# Shaping a minibinder against a DUF2947 domain-containing protein

The surface this binder covers on its target, a DUF2947 domain-containing protein, is a patch of helices and loops where aromatic side chains lie among charged ones. The binder is a helical miniprotein of 65 residues. All structures and binding outcomes here are computed predictions, not measurements.

Target sequence: MNYITLDDYKKAWVFRHKDMPVSADDAANIKPMSLERAAVLWTTMVSREFDHPDFFDKTDWCGQDESYSQEVNWESAWENGDEQLPEAILAHLDWQANTTVYFCMGRDNIIETTFDVFKRNWQNFMFLADGSLLIGKKRNTVVQFLESGMAKLGEKPSA

Starting binder: MKELFEKFFTFEDKEEARQFILDAAEKLGLNFDIEELIDFAEKASDNKKAKEAIKEHAEELAKNQ

The two are predicted to dock like this:
Amino acid sequence: MNYITLDDYKKAWVFRHKDMPVSADDAANIKPMSLERAAVLWTTMVSREFDHPDFFDKTDWCGQDESYSQEVNWESAWENGDEQLPEAILAHLDWQANTTVYFCMGRDNIIETTFDVFKRNWQNFMFLADGSLLIGKKRNTVVQFLESGMAKLGEKPSA
Amino acid sequence: MKELFEKFFTFEDKEEARQFILDAAEKLGLNFDIEELIDFAEKASDNKKAKEAIKEHAEELAKNQ
Repeated sequence: MNYITLDDYKKAWVFRHKDMPVSADDAANIKPMSLERAAVLWTTMVSREFDHPDFFDKTDWCGQDESYSQEVNWESAWENGDEQLPEAILAHLDWQANTTVYFCMGRDNIIETTFDVFKRNWQNFMFLADGSLLIGKKRNTVVQFLESGMAKLGEKPSA
Repeated sequence: MKELFEKFFTFEDKEEARQFILDAAEKLGLNFDIEELIDFAEKASDNKKAKEAIKEHAEELAKNQ
């Protein structure tokens, strides 16, 4: 199977908290991947060598400075409880609301959702991860969220 | 457990805060993964909603053991 239910996800409580509510409709579109599906996507689209974003180095496109054009602070907006992602991140991605997105926290820990669901619930997603890569299906732009509180705005390399 | 994390967030030293919870968890005989919960709490320290989430989750874990 490609997905597990959100209720079976080991850290599902992050999405069920009253002070950071996730609507039932949004929760139905938050789809943690099975270990098998996550590994295939990760090794295909993210990294063959490393299992976690903290370990990327210059042998992977994710670790190359050339992949990224800008850094912005995400943590201040998160600490303030802002409902919206920082404007620079939104402008960089420039995805449609229904774009399928992959929130990649590691080789065996990927959540699939849509961009509008991610945007509405970004506080929950960022609480969940120590570092992550947000990629869009059939999209070239990416964001790497760093534990340092900075986000790197970039693009996948051209084929 | 809620009150323990209320105090956790008042410490200036992260290691003292961590040890405070570890000591309290041992005395209370808690059998859930307290290290993971502390990791979340350290991340939450500057986010008001996240701090409330941790306190509530800790209370629920304690009730369910």

Each round makes one or two substitutions in the reference, meaning the best binder so far.

## Along helices 3 and 4

Q: In round 1, is the binder improved by serine in place of Glu56?

A: It appears so, with a large predicted gain. On helix 4, the glutamate hydrogen-bonds to target His17 but sits near the negative charge of target Asp19. Serine only grazes both, so relief from repulsion probably outweighs the lost bond. This variant becomes the reference.

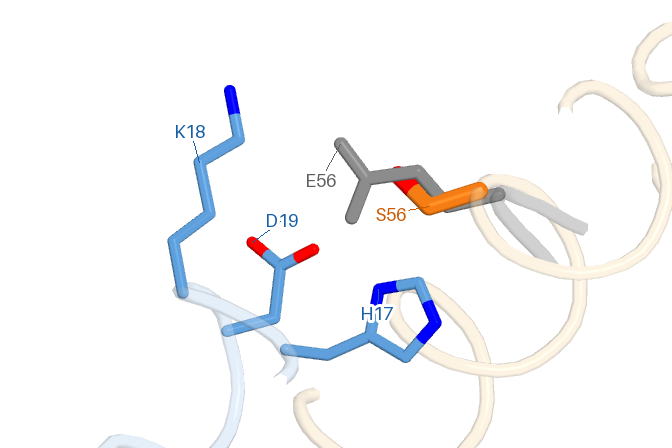
Serine (orange) in place of Glu56 (gray), with target His17, Lys18 and Asp19 in blue. Each close-up shows one of several predicted models, with close polar atoms joined by dashes; the text follows the consensus of the predictions, so the two can differ.

Q: How does round 2, with tyrosine in place of Glu36 and asparagine in place of Asp46, stack up against the reference?

A: Behind it in predicted binding. On helix 3, Tyr36 trades a salt bridge with target Lys11 for packing against it and a hydrogen bond to target Trp13. In the loop, Asn46 removes a negative charge beside target Glu79. The lost bridge may matter, but neither substitution is isolated, and the pair is dropped.

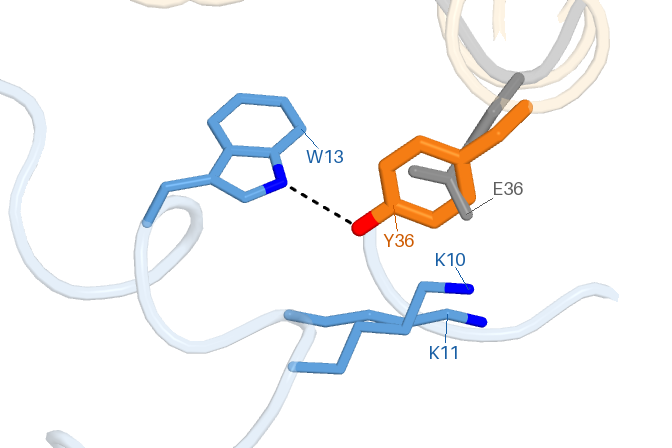
Tyrosine in place of Glu36, with target Lys10, Lys11 and Trp13.

Q: In round 3, what consequence do tyrosine in place of Ser45 and glutamate in place of His57 have?

A: Predicted binding becomes much weaker. Loop residue Ser45 only brushes target Glu79, and tyrosine finds no lasting partner. On helix 4, His57 rests against target Trp13 and His17; glutamate keeps the first contact and hydrogen-bonds to His17. These contacts do not explain so large a loss.

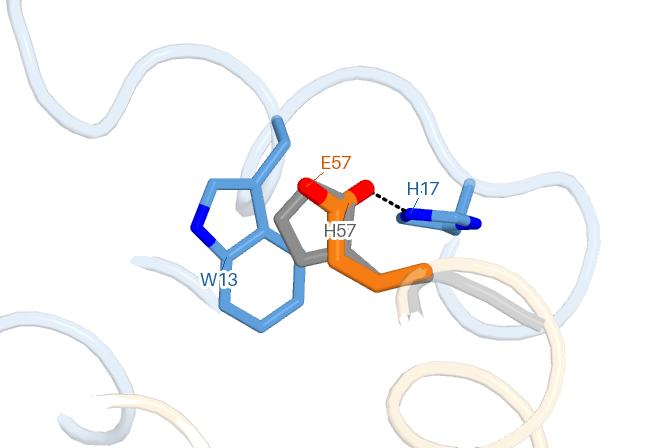
Glutamate in place of His57, with target Trp13 and His17.

Q: In round 4, what is phenylalanine in place of Glu60 likely to do to binding?

A: Likely diminish it greatly, the prediction says. Glu60, on helix 4, hardly reaches target His17, and the variant has no reliably modelled position on the target. A bulky, nonpolar ring may suit this edge poorly.

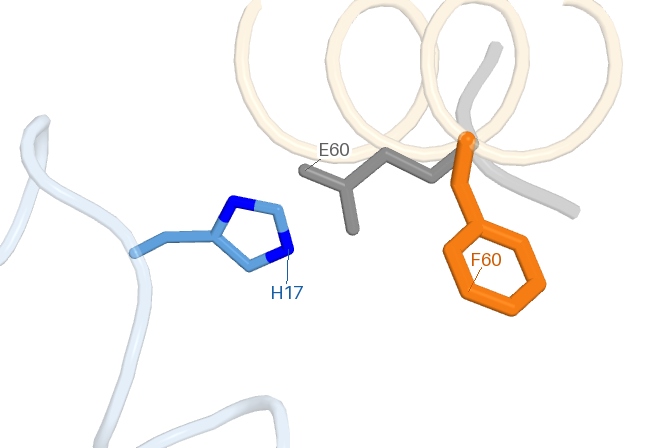
Phenylalanine in place of Glu60, overlaid on the reference pose, with target His17.

Q: In round 5, does arginine in place of Lys43 weaken or strengthen the association?

A: It is predicted to strengthen it. From helix 3, both side chains form a salt bridge with target Asp130 and lie against target Phe127. Lysine hydrogen-bonds to the target backbone at Phe127 and Ala129. Arginine does so at Phe127 and Leu128, adds a backbone hydrogen bond with target Trp78, and presses against Ala129 and Asp130. Its broad guanidinium group, rich in hydrogen-bond donors, probably fits better, even though it lies near positive target Lys11 and binder Glu36 loses its bridge to that lysine. Arg43 joins Ser56 in the reference.

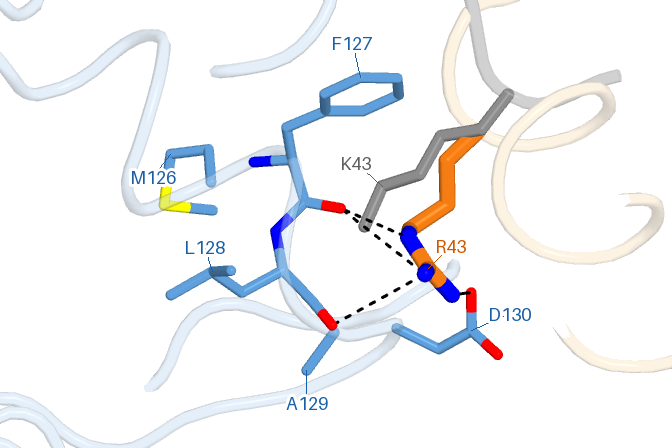
Arginine in place of Lys43, with target Met126 through Asp130.

## Around the target's aromatic residues

Q: In round 6, is the binder improved by isoleucine in place of His57?

A: It appears not; predicted binding worsens sharply. In the current reference, His57 both touches and hydrogen-bonds to target Trp13. With isoleucine, the binder cannot be placed with confidence, perhaps because a branched hydrocarbon is a poor match for a flat, polar ring.

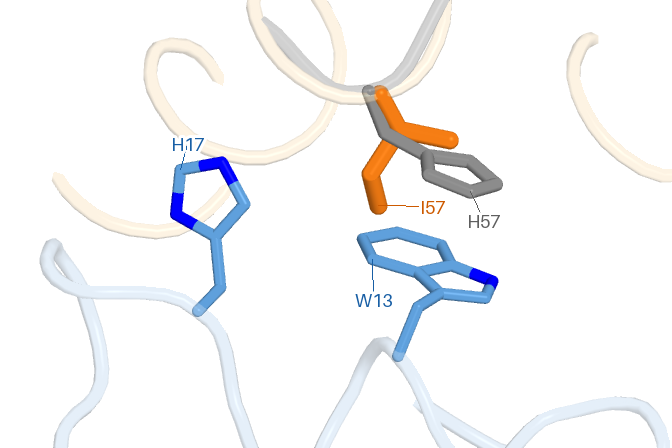
Isoleucine in place of His57, overlaid on the reference pose, with target Trp13 and His17.

Q: How does round 7, with lysine in place of Arg43 and serine in place of Asp46, compare with the reference?

A: It falls behind in predicted binding. Lysine keeps the bridge to target Asp130 but loses the hydrogen bonds with target Trp78 and Leu128, while Ser46 gains one to target Glu79. Round 5 suggests that giving up arginine is the cost, though serine's own effect is unknown.

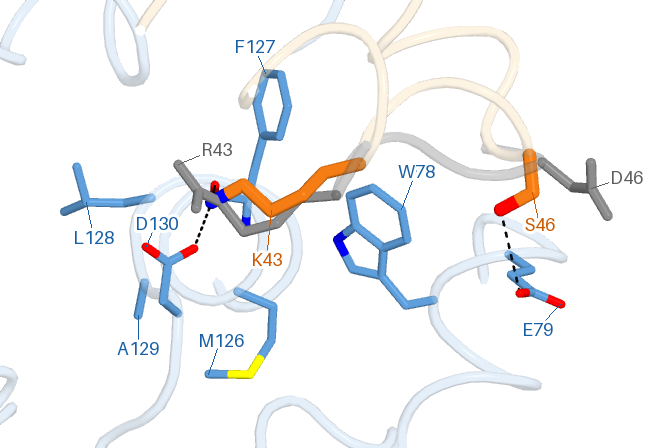
Lysine in place of Arg43 and serine in place of Asp46, with target Trp78, Glu79 and Met126 through Asp130.

Q: In round 8, what consequence does valine in place of His57 have?

A: Modelled binding becomes far weaker, and no dependable bound arrangement emerges. Valine is shorter than histidine, and its side chain cannot hydrogen-bond to target Trp13. Either difference could contribute.

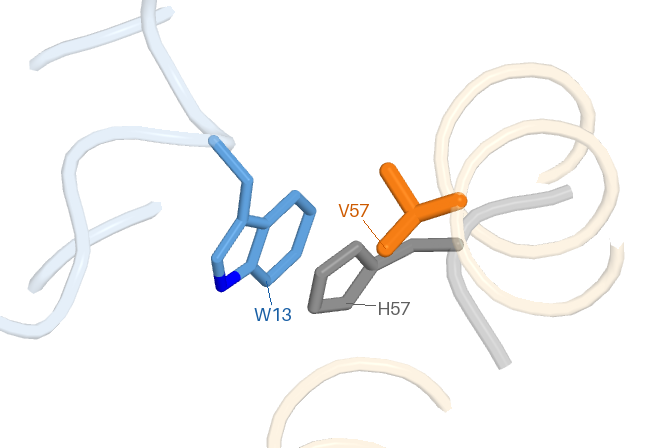
Valine in place of His57, with target Trp13.

Q: In round 9, do valine in place of Phe40 and tyrosine in place of Asn47 make a better or a worse binder?

A: A much worse one, as computed. In the reference, Phe40 on helix 3 nestles among target Lys11, Trp13, Val14 and Phe127, while loop residue Asn47 hydrogen-bonds to target Gln123 and the backbone of Trp78. The variant's placement is uncertain. Valine could leave a gap and tyrosine could crowd the loop, but this round cannot separate them.

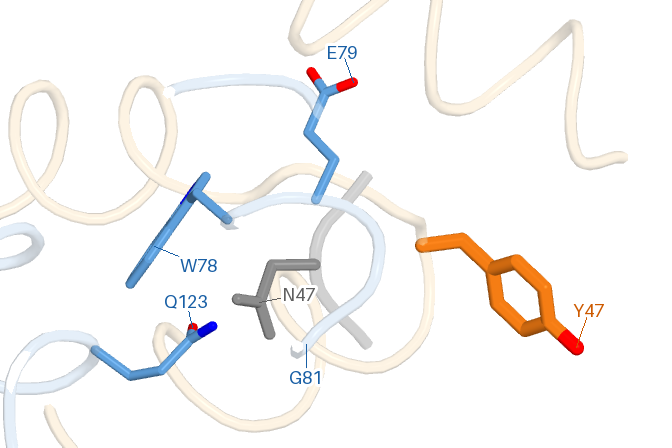
Tyrosine in place of Asn47, overlaid on the reference pose, with target Trp78, Glu79, Gly81 and Gln123.

Q: In round 10, what is proline in place of Arg43 likely to do?

A: It is expected to diminish binding severely, and no trustworthy complex results. Proline can supply neither arginine's hydrogen bonds to the target backbone nor its bridge to target Asp130, and it may also distort helix 3.

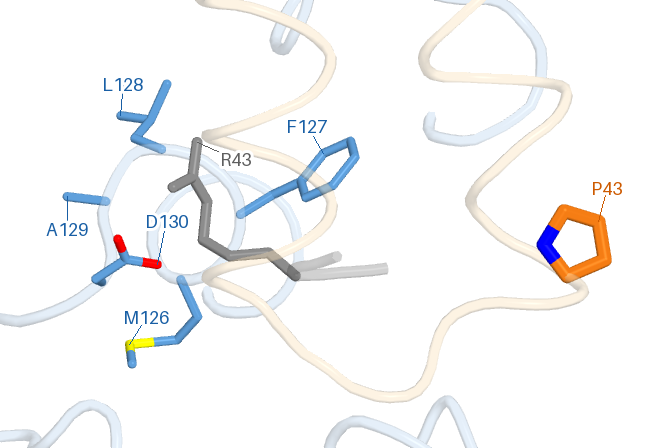
Proline in place of Arg43, overlaid on the reference pose, with target Met126 through Asp130.

Q: In round 11, does glutamate in place of Arg43 weaken or strengthen the association?

A: It greatly weakens the predicted association, leaving the binder's position unresolved. Where arginine offers positive charge to target Asp130 and nearby backbone oxygens, glutamate would probably be repelled.

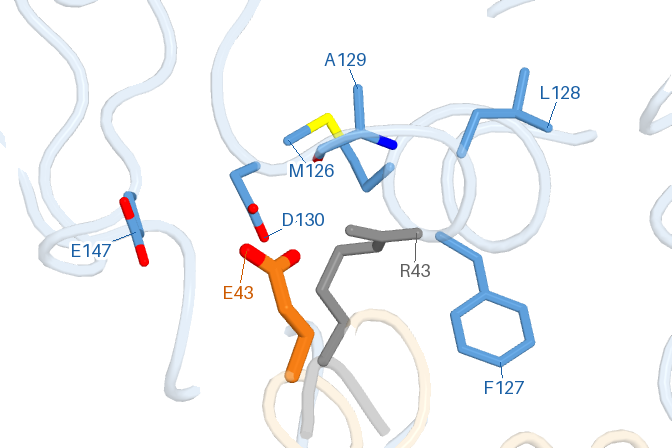
Glutamate in place of Arg43, overlaid on the reference pose, with target Met126 through Asp130 and Glu147.

## The binder's loops and helix 4

Q: In round 12, is the binder improved by serine in place of Asp33 and tryptophan in place of Glu52?

A: It appears not; computed binding is far worse. In the reference, loop residue Asp33 forms a salt bridge with target Lys10, and Glu52 on helix 4 lies against target Asp19. The variant has no convincing fit, and the lost bridge, the added bulk or both could be responsible.

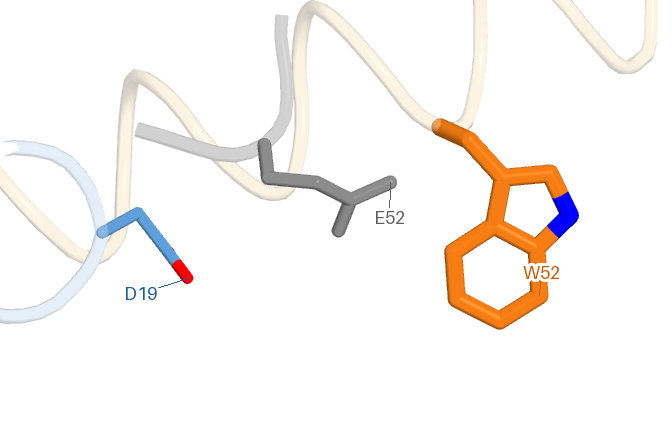
Tryptophan in place of Glu52, overlaid on the reference pose, with target Asp19.

Q: How does round 13, with leucine in place of His57, stack up against the reference?

A: Far behind it in the prediction, with no settled binding geometry. Leucine fares like isoleucine and valine, suggesting that hydrophobicity alone cannot replace histidine's shape and polarity beside target Trp13.

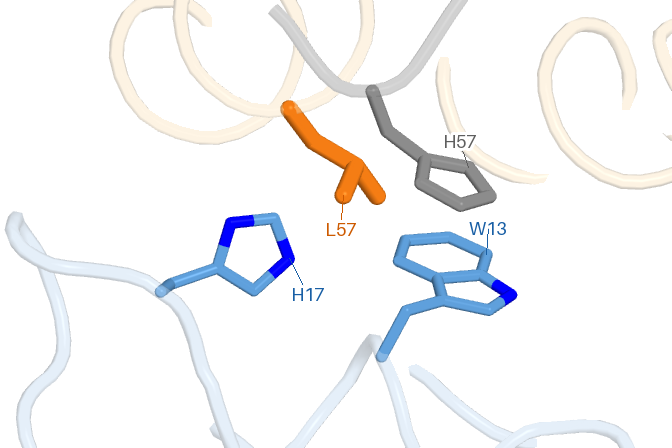
Leucine in place of His57, with target Trp13 and His17.

Q: In round 14, what consequence does tyrosine in place of Asn47 have on its own?

A: Predicted binding becomes much weaker, and the complex is poorly defined. Asparagine's compact amide links target Gln123 and the backbone of Trp78, a spacing that tyrosine probably cannot match. This substitution could alone account for round 9, so the effect of valine at binder position 40 remains unknown.

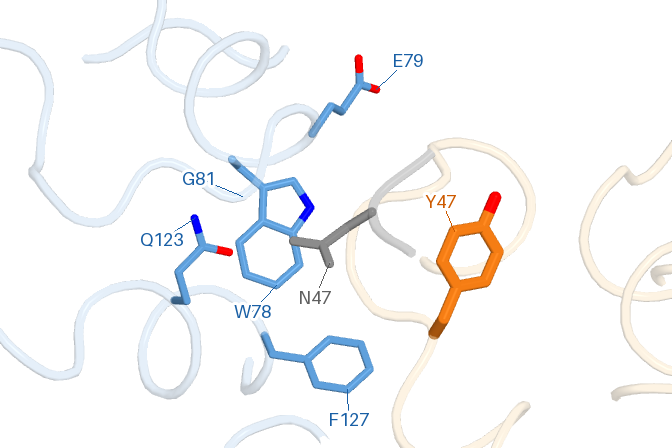
Tyrosine in place of Asn47, overlaid on the reference pose, with target Trp78, Gln123 and Phe127.

Q: In round 15, do lysine in place of Glu52 and arginine in place of His57 make a better or a worse binder?

A: A far worse one, by prediction, with no reliable placement. Lysine might seem a natural partner for target Asp19, which Glu52 touches, but histidine's fit against target Trp13 is given up too. The other His57 variants point toward that loss, without clearing the lysine.

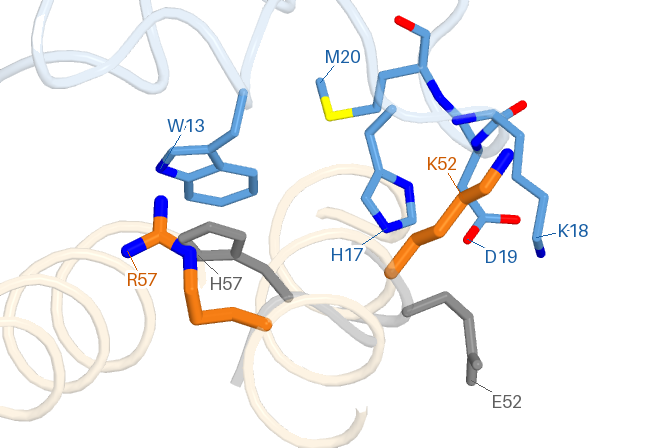
Lysine in place of Glu52 and arginine in place of His57, overlaid on the reference pose, with target Trp13 and His17 through Met20.

Q: In round 16, what are lysine in place of Ser45 and asparagine in place of Asp46 likely to do?

A: They are predicted to enhance binding. In the loop, Ser45's hydrogen bond to target Glu79 gives way to a salt bridge from Lys45 to target Glu75. Asn46 still rests on Glu79, without aspartate's like charge, and binder Ala44 gains a backbone hydrogen bond with target Trp78. Better charge matching is a plausible reason, but neither substitution can take sole credit. Both are kept.

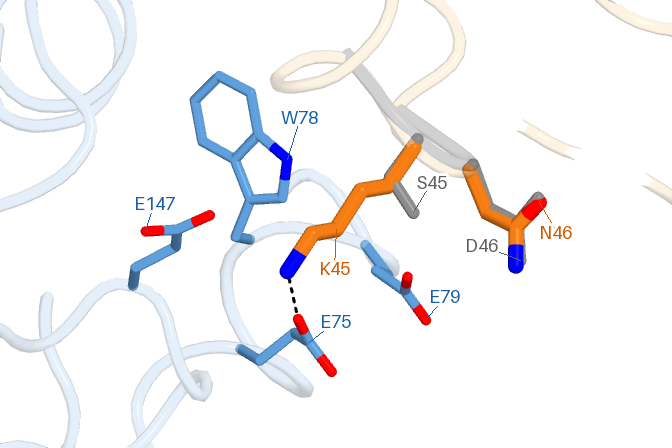
Lysine in place of Ser45 and asparagine in place of Asp46, with target Glu75, Trp78, Glu79 and Glu147.

## The whole interface

The best design carries Arg43, Lys45, Asn46 and Ser56. It has a confidently modelled interface and is predicted to bind far better than the starting binder.

Final binder: MKELFEKFFTFEDKEEARQFILDAAEKLGLNFDIEELIDFAERAKNNKKAKEAIKSHAEELAKNQ

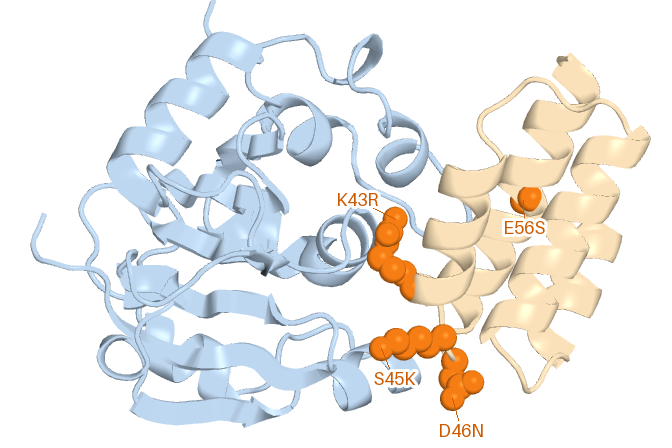
The final complex, with the target pale blue, the binder pale orange and the side chains that differ from the start as orange spheres.

The predictions favor three polar anchors on the binder: arginine at 43 for target Asp130 and the neighboring backbone, asparagine at 47 for target Trp78 and Gln123, and histidine at 57 against target Trp13. Binder Phe40 supplies aromatic packing, although it is never varied alone.

Near the target's acidic residues, the predictions favor a small, neutral side chain at binder position 56, and a positive one at 45 paired with a neutral amide at 46. They argue against proline or negative charge at 43, aliphatic replacements at 57, and large aromatic rings at 47 or 60.